The target is an exosome protein from unclassified Candidatus Heimdallarchaeota, possibly a single domain of it.

Target sequence: MDITISKAEYSFSIHATEDFDKNLEALANLIPEELIQETELVVEELVGGYDNPIEYVTITFSKQKLVNKILDHLISQMSAEQKSQLYGEFEERFNQNKKSFHLRIDKQGIYNNELILSSATNVIKIEIRLRSYVKDVNFKQFLVDRGLLFKD

Starting minibinder sequence: GELEKVFDEIVDFFKSLAKENMELKFEEDKENKIVTLSGKKFMIAAIAEEDEVPVDAWVNGEIVEEHKIKKLKAVEKIKEALKKVVEENQ

Predicted complex (target, then binder):
Amino acid sequence: MDITISKAEYSFSIHATEDFDKNLEALANLIPEELIQETELVVEELVGGYDNPIEYVTITFSKQKLVNKILDHLISQMSAEQKSQLYGEFEERFNQNKKSFHLRIDKQGIYNNELILSSATNVIKIEIRLRSYVKDVNFKQFLVDRGLLFKD
Amino acid sequence: GELEKVFDEIVDFFKSLAKENMELKFEEDKENKIVTLSGKKFMIAAIAEEDEVPVDAWVNGEIVEEHKIKKLKAVEKIKEALKKVVEENQ
């Protein structure tokens, strides 16, 4: 297999003034519970501006079978229009050094069970890391073939 | 560092397996720090990444070994697992 998806990572911040239960509900609308139970969840406490505590949540899928399951689920939640937007924005979303592609999902939207791509700060960030055992691969075309991107 | 030693040991191991069976195809991409060993039914591969050395094995296109090595002490167990894949699928 020439290109694989080696890792999928979901991350977001919970500020002290936020409703924790709403953040858990947003997560449940984005990631099936059975997949969360098979993965690594890390919570880090950080200090934001004005010394307010921030919980930074990271959920990492690093086994290829699990990564493919969560990616299939994510793709099933996306419209053709959203996939076309990601296609047009590939260069700004793809990190050549890490071989990773990112997108951001509006937290308020997914709390209401609506997947909305966002460029704001109140988001769940999704980072998808690719791996290739061969040279000179077309990562953009791979993601098109995988169904995450749509070329009109 | 330690990850470089891990990868170098894996490369040497793949080379040793290739010497034992000339039908196996050994390939190394030194620029990208990738090594593969392929037979008719299987492939094993490793890559040196920034914080780990992934090592994977496939038999008939299905993944059967999936490791992410960070410490040299873990290498011997993984060599044993890979040797079984090669021996059982020649």
């Amino acid at each position: 297999m020439d290109i694989t998806i080696s890792k999928a990572e979901y991350s977001f911040s919970i500020h002290a003034t936020e409703d924790f239960d709403k953040n858990l509900e947003a997560l449940a609308n984005l990631i099936p519970e059975e997949l969360i139970q098979e993965t690594e969840l890390v919570v880090e406490e950080l200090v934001g501006g004005y010394d307010n505590p921030i919980e930074y949540v990271t959920i990492t899928f690093s086994k290829q079978k699990l990564v493919n399951k969560i990616l299939d689920h994510l793709i099933s939640q996306m419209s053709a229009e959203q996939k076309s937007q990601l296609y047009g924005e590939f260069e700004e979303r793809f990190n050549q050094n890490k071989k990773s592609f990112h997108l951001r999902i509006d937290k308020q939207g997914i709390y209401n069970n609506e997947l909305i791509l966002s460029s704001a700060t109140n988001v769940i960030k999704i980072e998808i890391r690719l791996r290739s055992y061969v040279k000179d691969v077309n990562f953009k075309q791979f993601l098109v073939d995988r169904g995450l991107l749509f070329k009109d | 560092g330690e990850l470089e030693k891990v990868f170098d040991e894996i490369v040497d191991f793949f080379k040793s397996l290739a010497k034992e069976n000339m039908e196996l195809k050994f390939e190394e991409d030194k620029e990208n720090k990738i090594v593969t060993l392929s037979g008719k039914k299987f492939m094993i591969a490793a890559i040196a990444e920034e914080d780990e050395v992934p090592v994977d094995a496939w038999v008939n296109g299905e993944i059967v070994e999936e490791h992410k090595i960070k410490k040299l002490k873990a290498v011997e167990k993984i060599k044993e697992a890979l040797k079984k894949v090669v021996e059982e699928n020649q």

All structures and binding effects here are computed rather than measured, and they may be mistaken.

## Variant 1: D56L

Of the two, the starting design and the D56L variant, the better predicted binder is the starting design. D56, on strand 4 of the binder, hydrogen bonds to the target's Q64 and Y133. Leucine is similar in size, but its side chain cannot form either bond, which may explain why the variant has no reliable placement on the target.

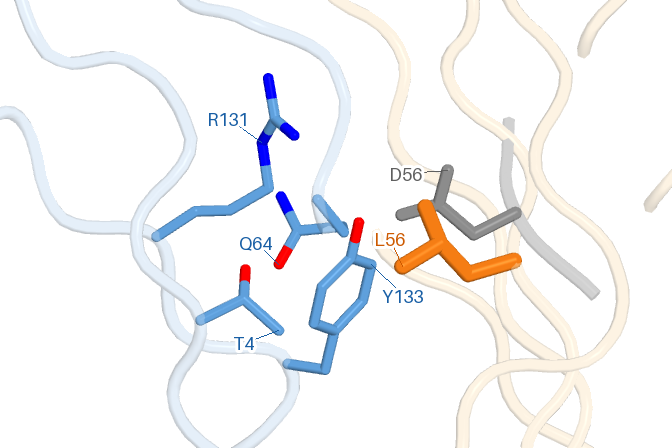
D56L, with the old side chain in gray, the new one in orange and target residues T4, Q64, R131 and Y133 in blue. The close-ups each come from a single predicted structure, whose polar contacts are dashed; the text goes by what most predictions agree on, which may be fewer bonds.

## Variant 2: D29E and A45P

The verdict on D29E with A45P is sharply reduced predicted binding. D29, on binder strand 1, forms a salt bridge with target K135, while A45, on strand 3, rests against target Y133. The variant yields no convincing complex. Glutamate keeps the charge, whereas proline tends to disrupt strands, so A45P is the likelier culprit, although the pair cannot be separated.

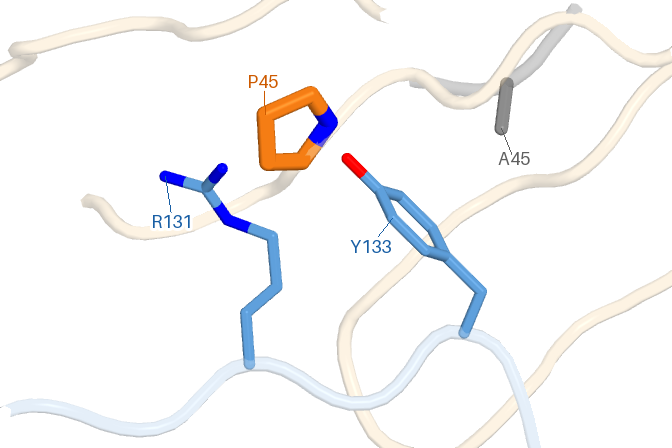
A45P near target R131 and Y133, overlaid on the earlier design's pose.

## Variant 3: A45L

Here A45L greatly lowers predicted binding. Alanine meets target Y133 with a single methyl group, and with leucine the binder finds no well-defined position. A larger hydrophobic side chain often improves packing against an aromatic ring, but this spot probably lacks the room.

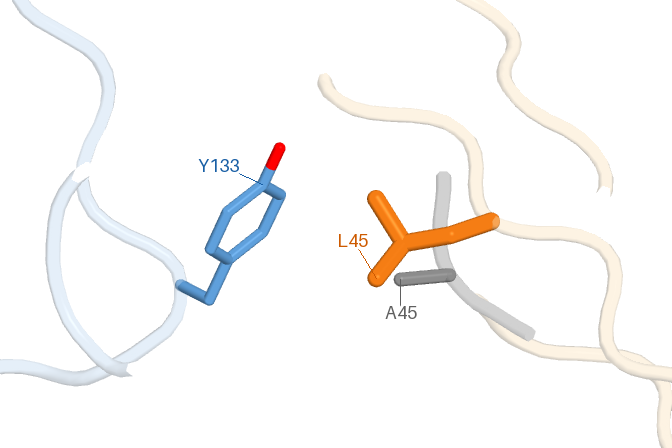
A45L beside target Y133.

## Variant 4: A46S

As far as predicted binding goes, A46S is beneficial. This strand 3 residue only grazes target Y133, as alanine or as serine, so its own contacts do not explain the gain. Elsewhere, binder D51 gains a salt bridge with target R129, binder K68 gains a hydrogen bond to the backbone of target S6, and binder D56 loses its bond to target Q64. This suggests a small shift in how the binder sits. A46S is carried forward.

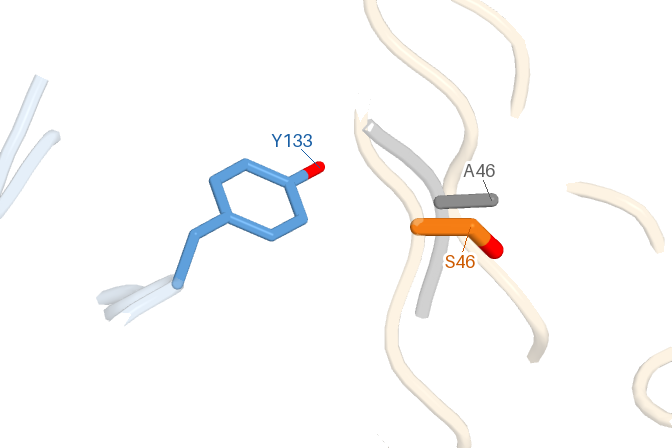
A46S with target Y133.

## Variant 5: K68R

In the predictions, K68R appears to be neutral. K68, on binder strand 5, hydrogen bonds to the backbone of target S6 and lies near the similarly charged target R131. Arginine keeps that bond and also touches target S62 and bonds to its backbone. The two positive charges remain close, however, and the added contacts bring no clear benefit. The best design so far keeps lysine.

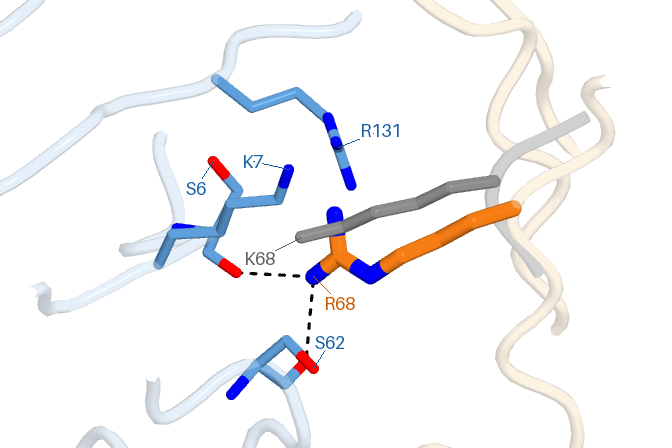
K68R among target S6, K7, S62 and R131.

## Variant 6: D29W and D56G

Between the best design so far and the variant with D29W and D56G, the former is predicted to bind far better. Binder D29 now only brushes target K135, but D56 forms a salt bridge with target R131 and both hydrogen bonds to and lies against target Y133. Glycine removes that well-connected side chain, a plausible reason why no dependable complex emerges. The bulky tryptophan may also contribute.

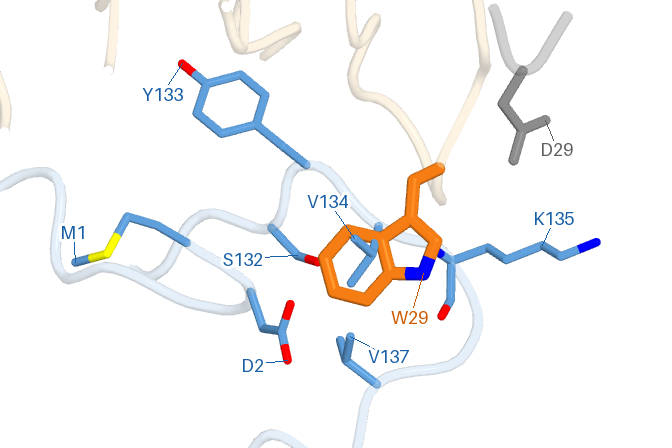
D29W near target Y133, V134 and K135, overlaid on the earlier design's pose.

## Variant 7: E49K

The computed verdict on E49K is much weaker binding. From a binder loop, E49 forms salt bridges with target R129 and R131. Lysine reverses the charge, presumably turning attraction to both arginines into repulsion, and the variant cannot be placed on the target with any certainty.

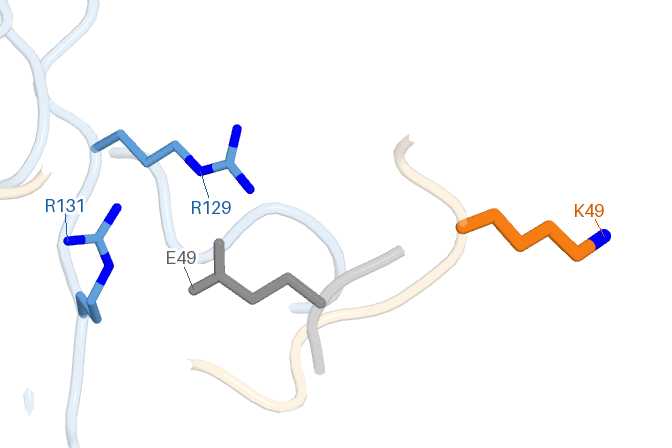
E49K near target R129 and R131, overlaid on the earlier design's pose.

## Variant 8: A45E

Here A45E lowers modelled binding steeply. Alanine's contact with target Y133 gives way to no clear binding arrangement. Glutamate is both larger and charged, and burying a charge without a partner is costly. Together with the leucine result, this suggests a tight space suited to a small, nonpolar side chain.

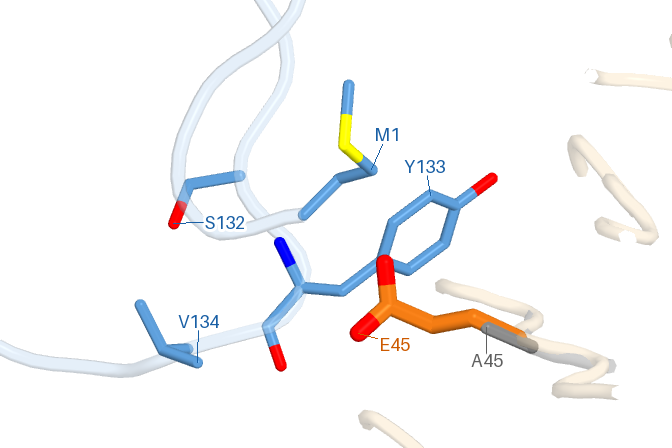
A45E near target M1, S132, Y133 and V134, overlaid on the earlier design's pose.

## Variant 9: T36S and K68P

For predicted binding, T36S with K68P is highly detrimental. T36, on binder strand 2, has no consistent contact with the target, while K68 bonds to the backbone of target S6. The variant has no trustworthy docked position. Proline lacks a backbone amide hydrogen and could distort strand 5, but serine also favors strands less than threonine does, so neither mutation can be blamed alone.

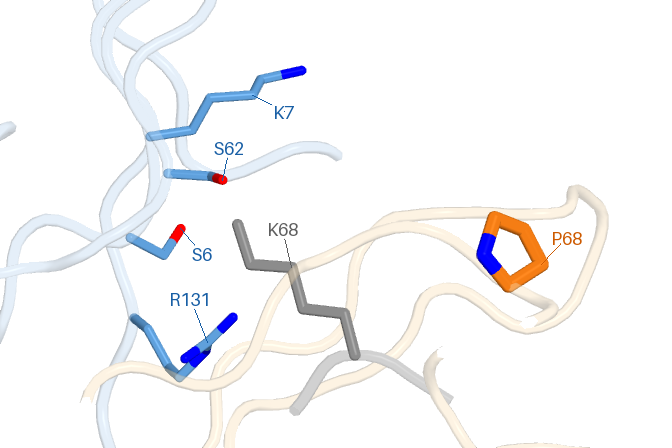
K68P near target S6, K7, S62 and R131, overlaid on the earlier design's pose.

## Variant 10: S46F

In the models, S46F appears to compromise binding severely. Serine makes only glancing contact with target Y133, yet phenylalanine leaves the complex poorly defined. Side chains alternate sides along a strand, so with binder A45 facing the target, position 46 probably points toward the binder's own interior. Alanine and serine might fit there where a large ring cannot.

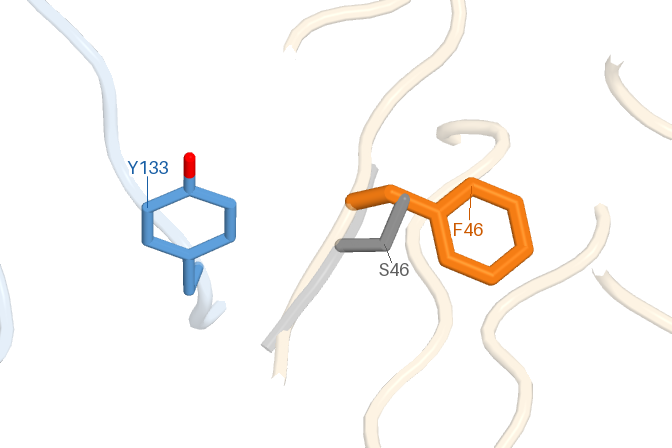
S46F with target Y133.

## Variant 11: P54A and E66D

Between the best design so far and the variant with P54A and E66D, the variant is the better predicted binder by far. On binder strand 4, alanine lies against target R131 as proline did. On strand 5, the shorter aspartate gives up glutamate's contact with target K63, keeps the packing and backbone hydrogen bond with target Q64, and adds another hydrogen bond to Q64. Binder D56 also regains its bond to Q64, and binder I63 again meets target K65.

Alanine may let the strand adopt a more regular shape while aspartate fits Q64 more closely, but this variant cannot divide the credit. Both mutations are carried forward with A46S.

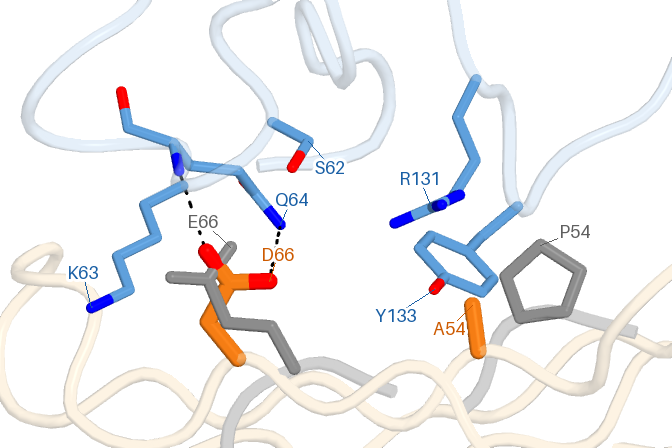
P54A and E66D with target S62, K63, Q64, R131 and Y133.

## Variant 12: I63P

The verdict on I63P is a large drop in expected binding. Isoleucine on binder strand 5 leans against target K65, whose long carbon chain can offer a hydrophobic surface despite its charged tip. Proline makes no lasting contact with the target, and it may also bend the strand that carries binder D66.

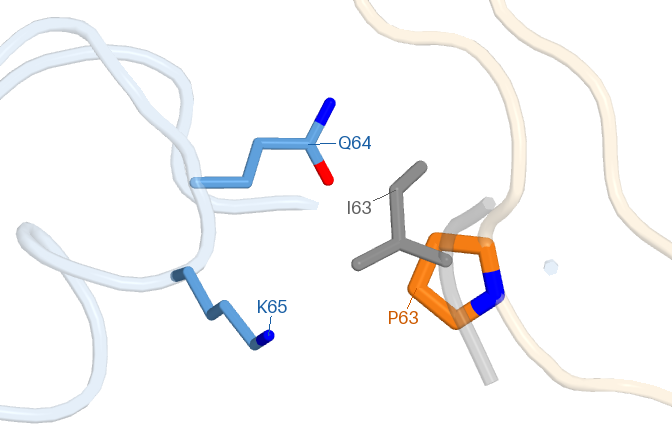
I63P beside target Q64 and K65.

## Variant 13: A54I and K68Y

Here A54I with K68Y strongly lowers predicted binding. Isoleucine still touches target R131. Tyrosine removes the positive charge near R131, bonds to the backbone of target S6 in place of lysine's current partner, S62, and contacts target K7 and S62. Binder D29 and E52 gain salt bridges with target K135 and K7 respectively, and binder D66 now touches target K63.

Against these gains, binder E49 loses its salt bridge with R131, and D66 loses a hydrogen bond to target Q64. The lost interactions may matter more than the new ones, though either mutation could be responsible.

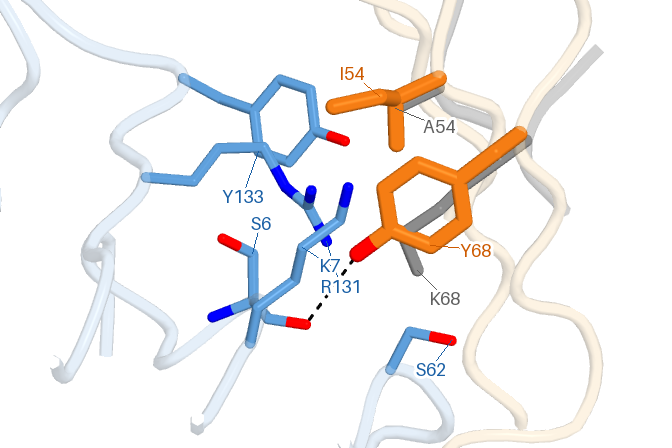
A54I and K68Y with target S6, K7, S62, R131 and Y133.

## Variant 14: M43Q

As far as binding the target goes, M43Q is predicted to be beneficial. Methionine on binder strand 3 simply rests against target M1, whereas glutamine hydrogen bonds to that residue's backbone. Glutamine has a similar reach but ends in a polar amide, which probably suits the backbone groups at the start of the target chain. M43Q joins the best design so far.

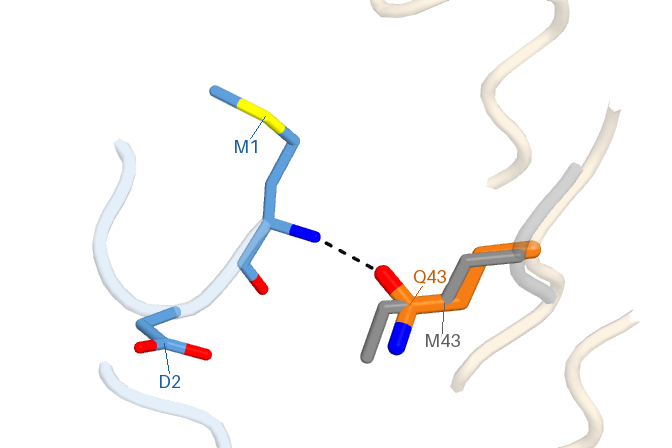
M43Q beside target M1 and D2.

## Variant 15: Q43T and D66L

By the calculations, Q43T with D66L appears to compromise binding badly. Binder Q43 bonds to the backbone of target M1, and binder D66 holds target Q64 through hydrogen bonds and packing. With both replaced, no credible bound structure emerges. Threonine may be too short to reach M1, and leucine's side chain cannot hydrogen bond, so either change could account for the loss.

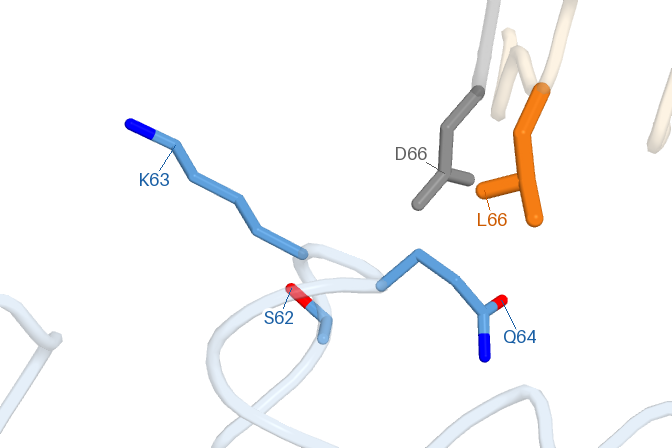
D66L beside target S62, K63 and Q64.

## Variant 16: A54P

Of the two, the best design so far and the A54P variant, the former is expected to bind much better. Alanine sits against target R131, and restoring the original proline leaves the binder's placement uncertain. Because binder D66 stays, this reversal shows that alanine matters in its own right in the current design. Earlier designs did dock with proline, so any strain it puts on strand 4 probably depends on the surrounding sequence.

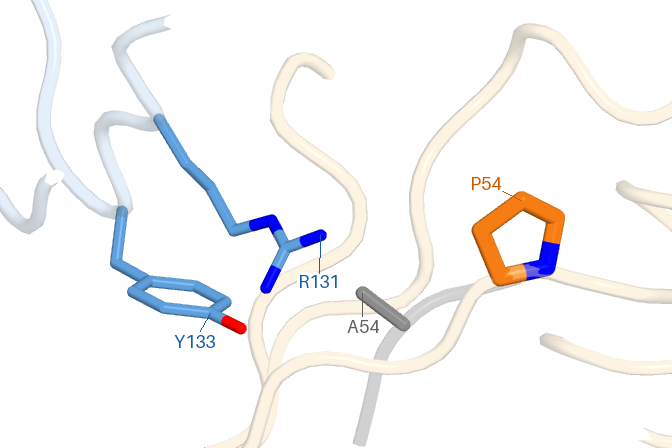
A54P near target R131 and Y133, overlaid on the earlier design's pose.

## Variant 17: D29G

The verdict on D29G is greatly reduced predicted binding. Binder D29 scarcely reaches target K135, yet the glycine variant has no reliable binding position. The contacts do not explain so large an effect. One possibility is that flexible glycine loosens strand 1 and, with it, the sheet that faces the target.

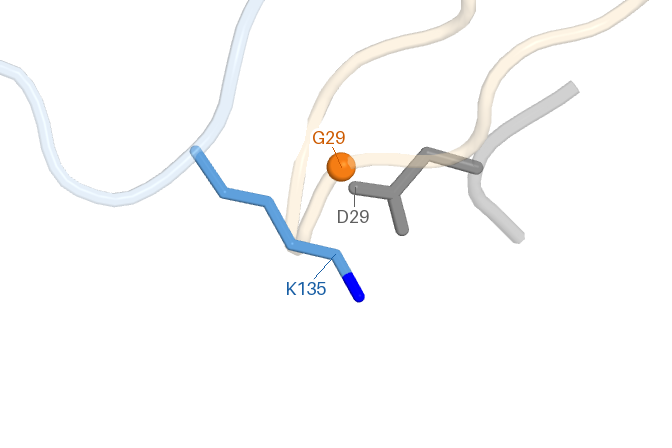
D29G near target K135, overlaid on the earlier design's pose.

## The final design

The best design overall carries M43Q, A46S, P54A and E66D. It is predicted to bind far better than the starting design, and its interface is modelled with confidence.

Final sequence: GELEKVFDEIVDFFKSLAKENMELKFEEDKENKIVTLSGKKFQIASIAEEDEVAVDAWVNGEIVEDHKIKKLKAVEKIKEALKKVVEENQ

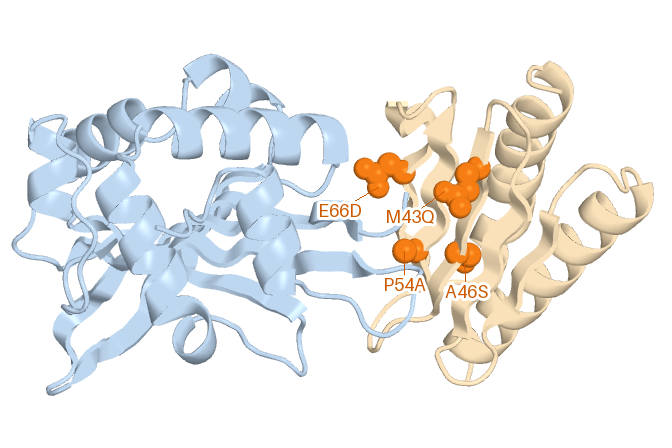
The whole final complex, with the target in pale blue, the binder in pale orange and the side chains that differ from the start as orange spheres.

## What this target wants from a binder

The predictions favor a sheet that surrounds target Y133 with nonpolar side chains, here binder I34, A45, I47 and W58. Position 45 does best as a small alanine. Near target R131 they favor negative charge, supplied by binder E49 and E52, with alanine at 54 packed alongside. Binder D56 links these regions by pairing with R131 and hydrogen bonding to target Y133 and Q64.

Along target S62 to K65, the favored binder has isoleucine at 63 for packing, aspartate at 66 for hydrogen bonds to Q64, and lysine or arginine at 68, although aspartate's benefit is seen only together with P54A. Glutamine at binder position 43 bonds to the backbone of target M1, and serine at 46 helps despite having almost no direct contact.

The predictions argue against larger side chains at binder position 45, a bulky ring at 46, positive charge at 49 and loss of the aspartate at 56. They also disfavor residues that tend to disrupt strands, notably proline at 54 or 63 and glycine at 29, even where the original side chain hardly meets the target.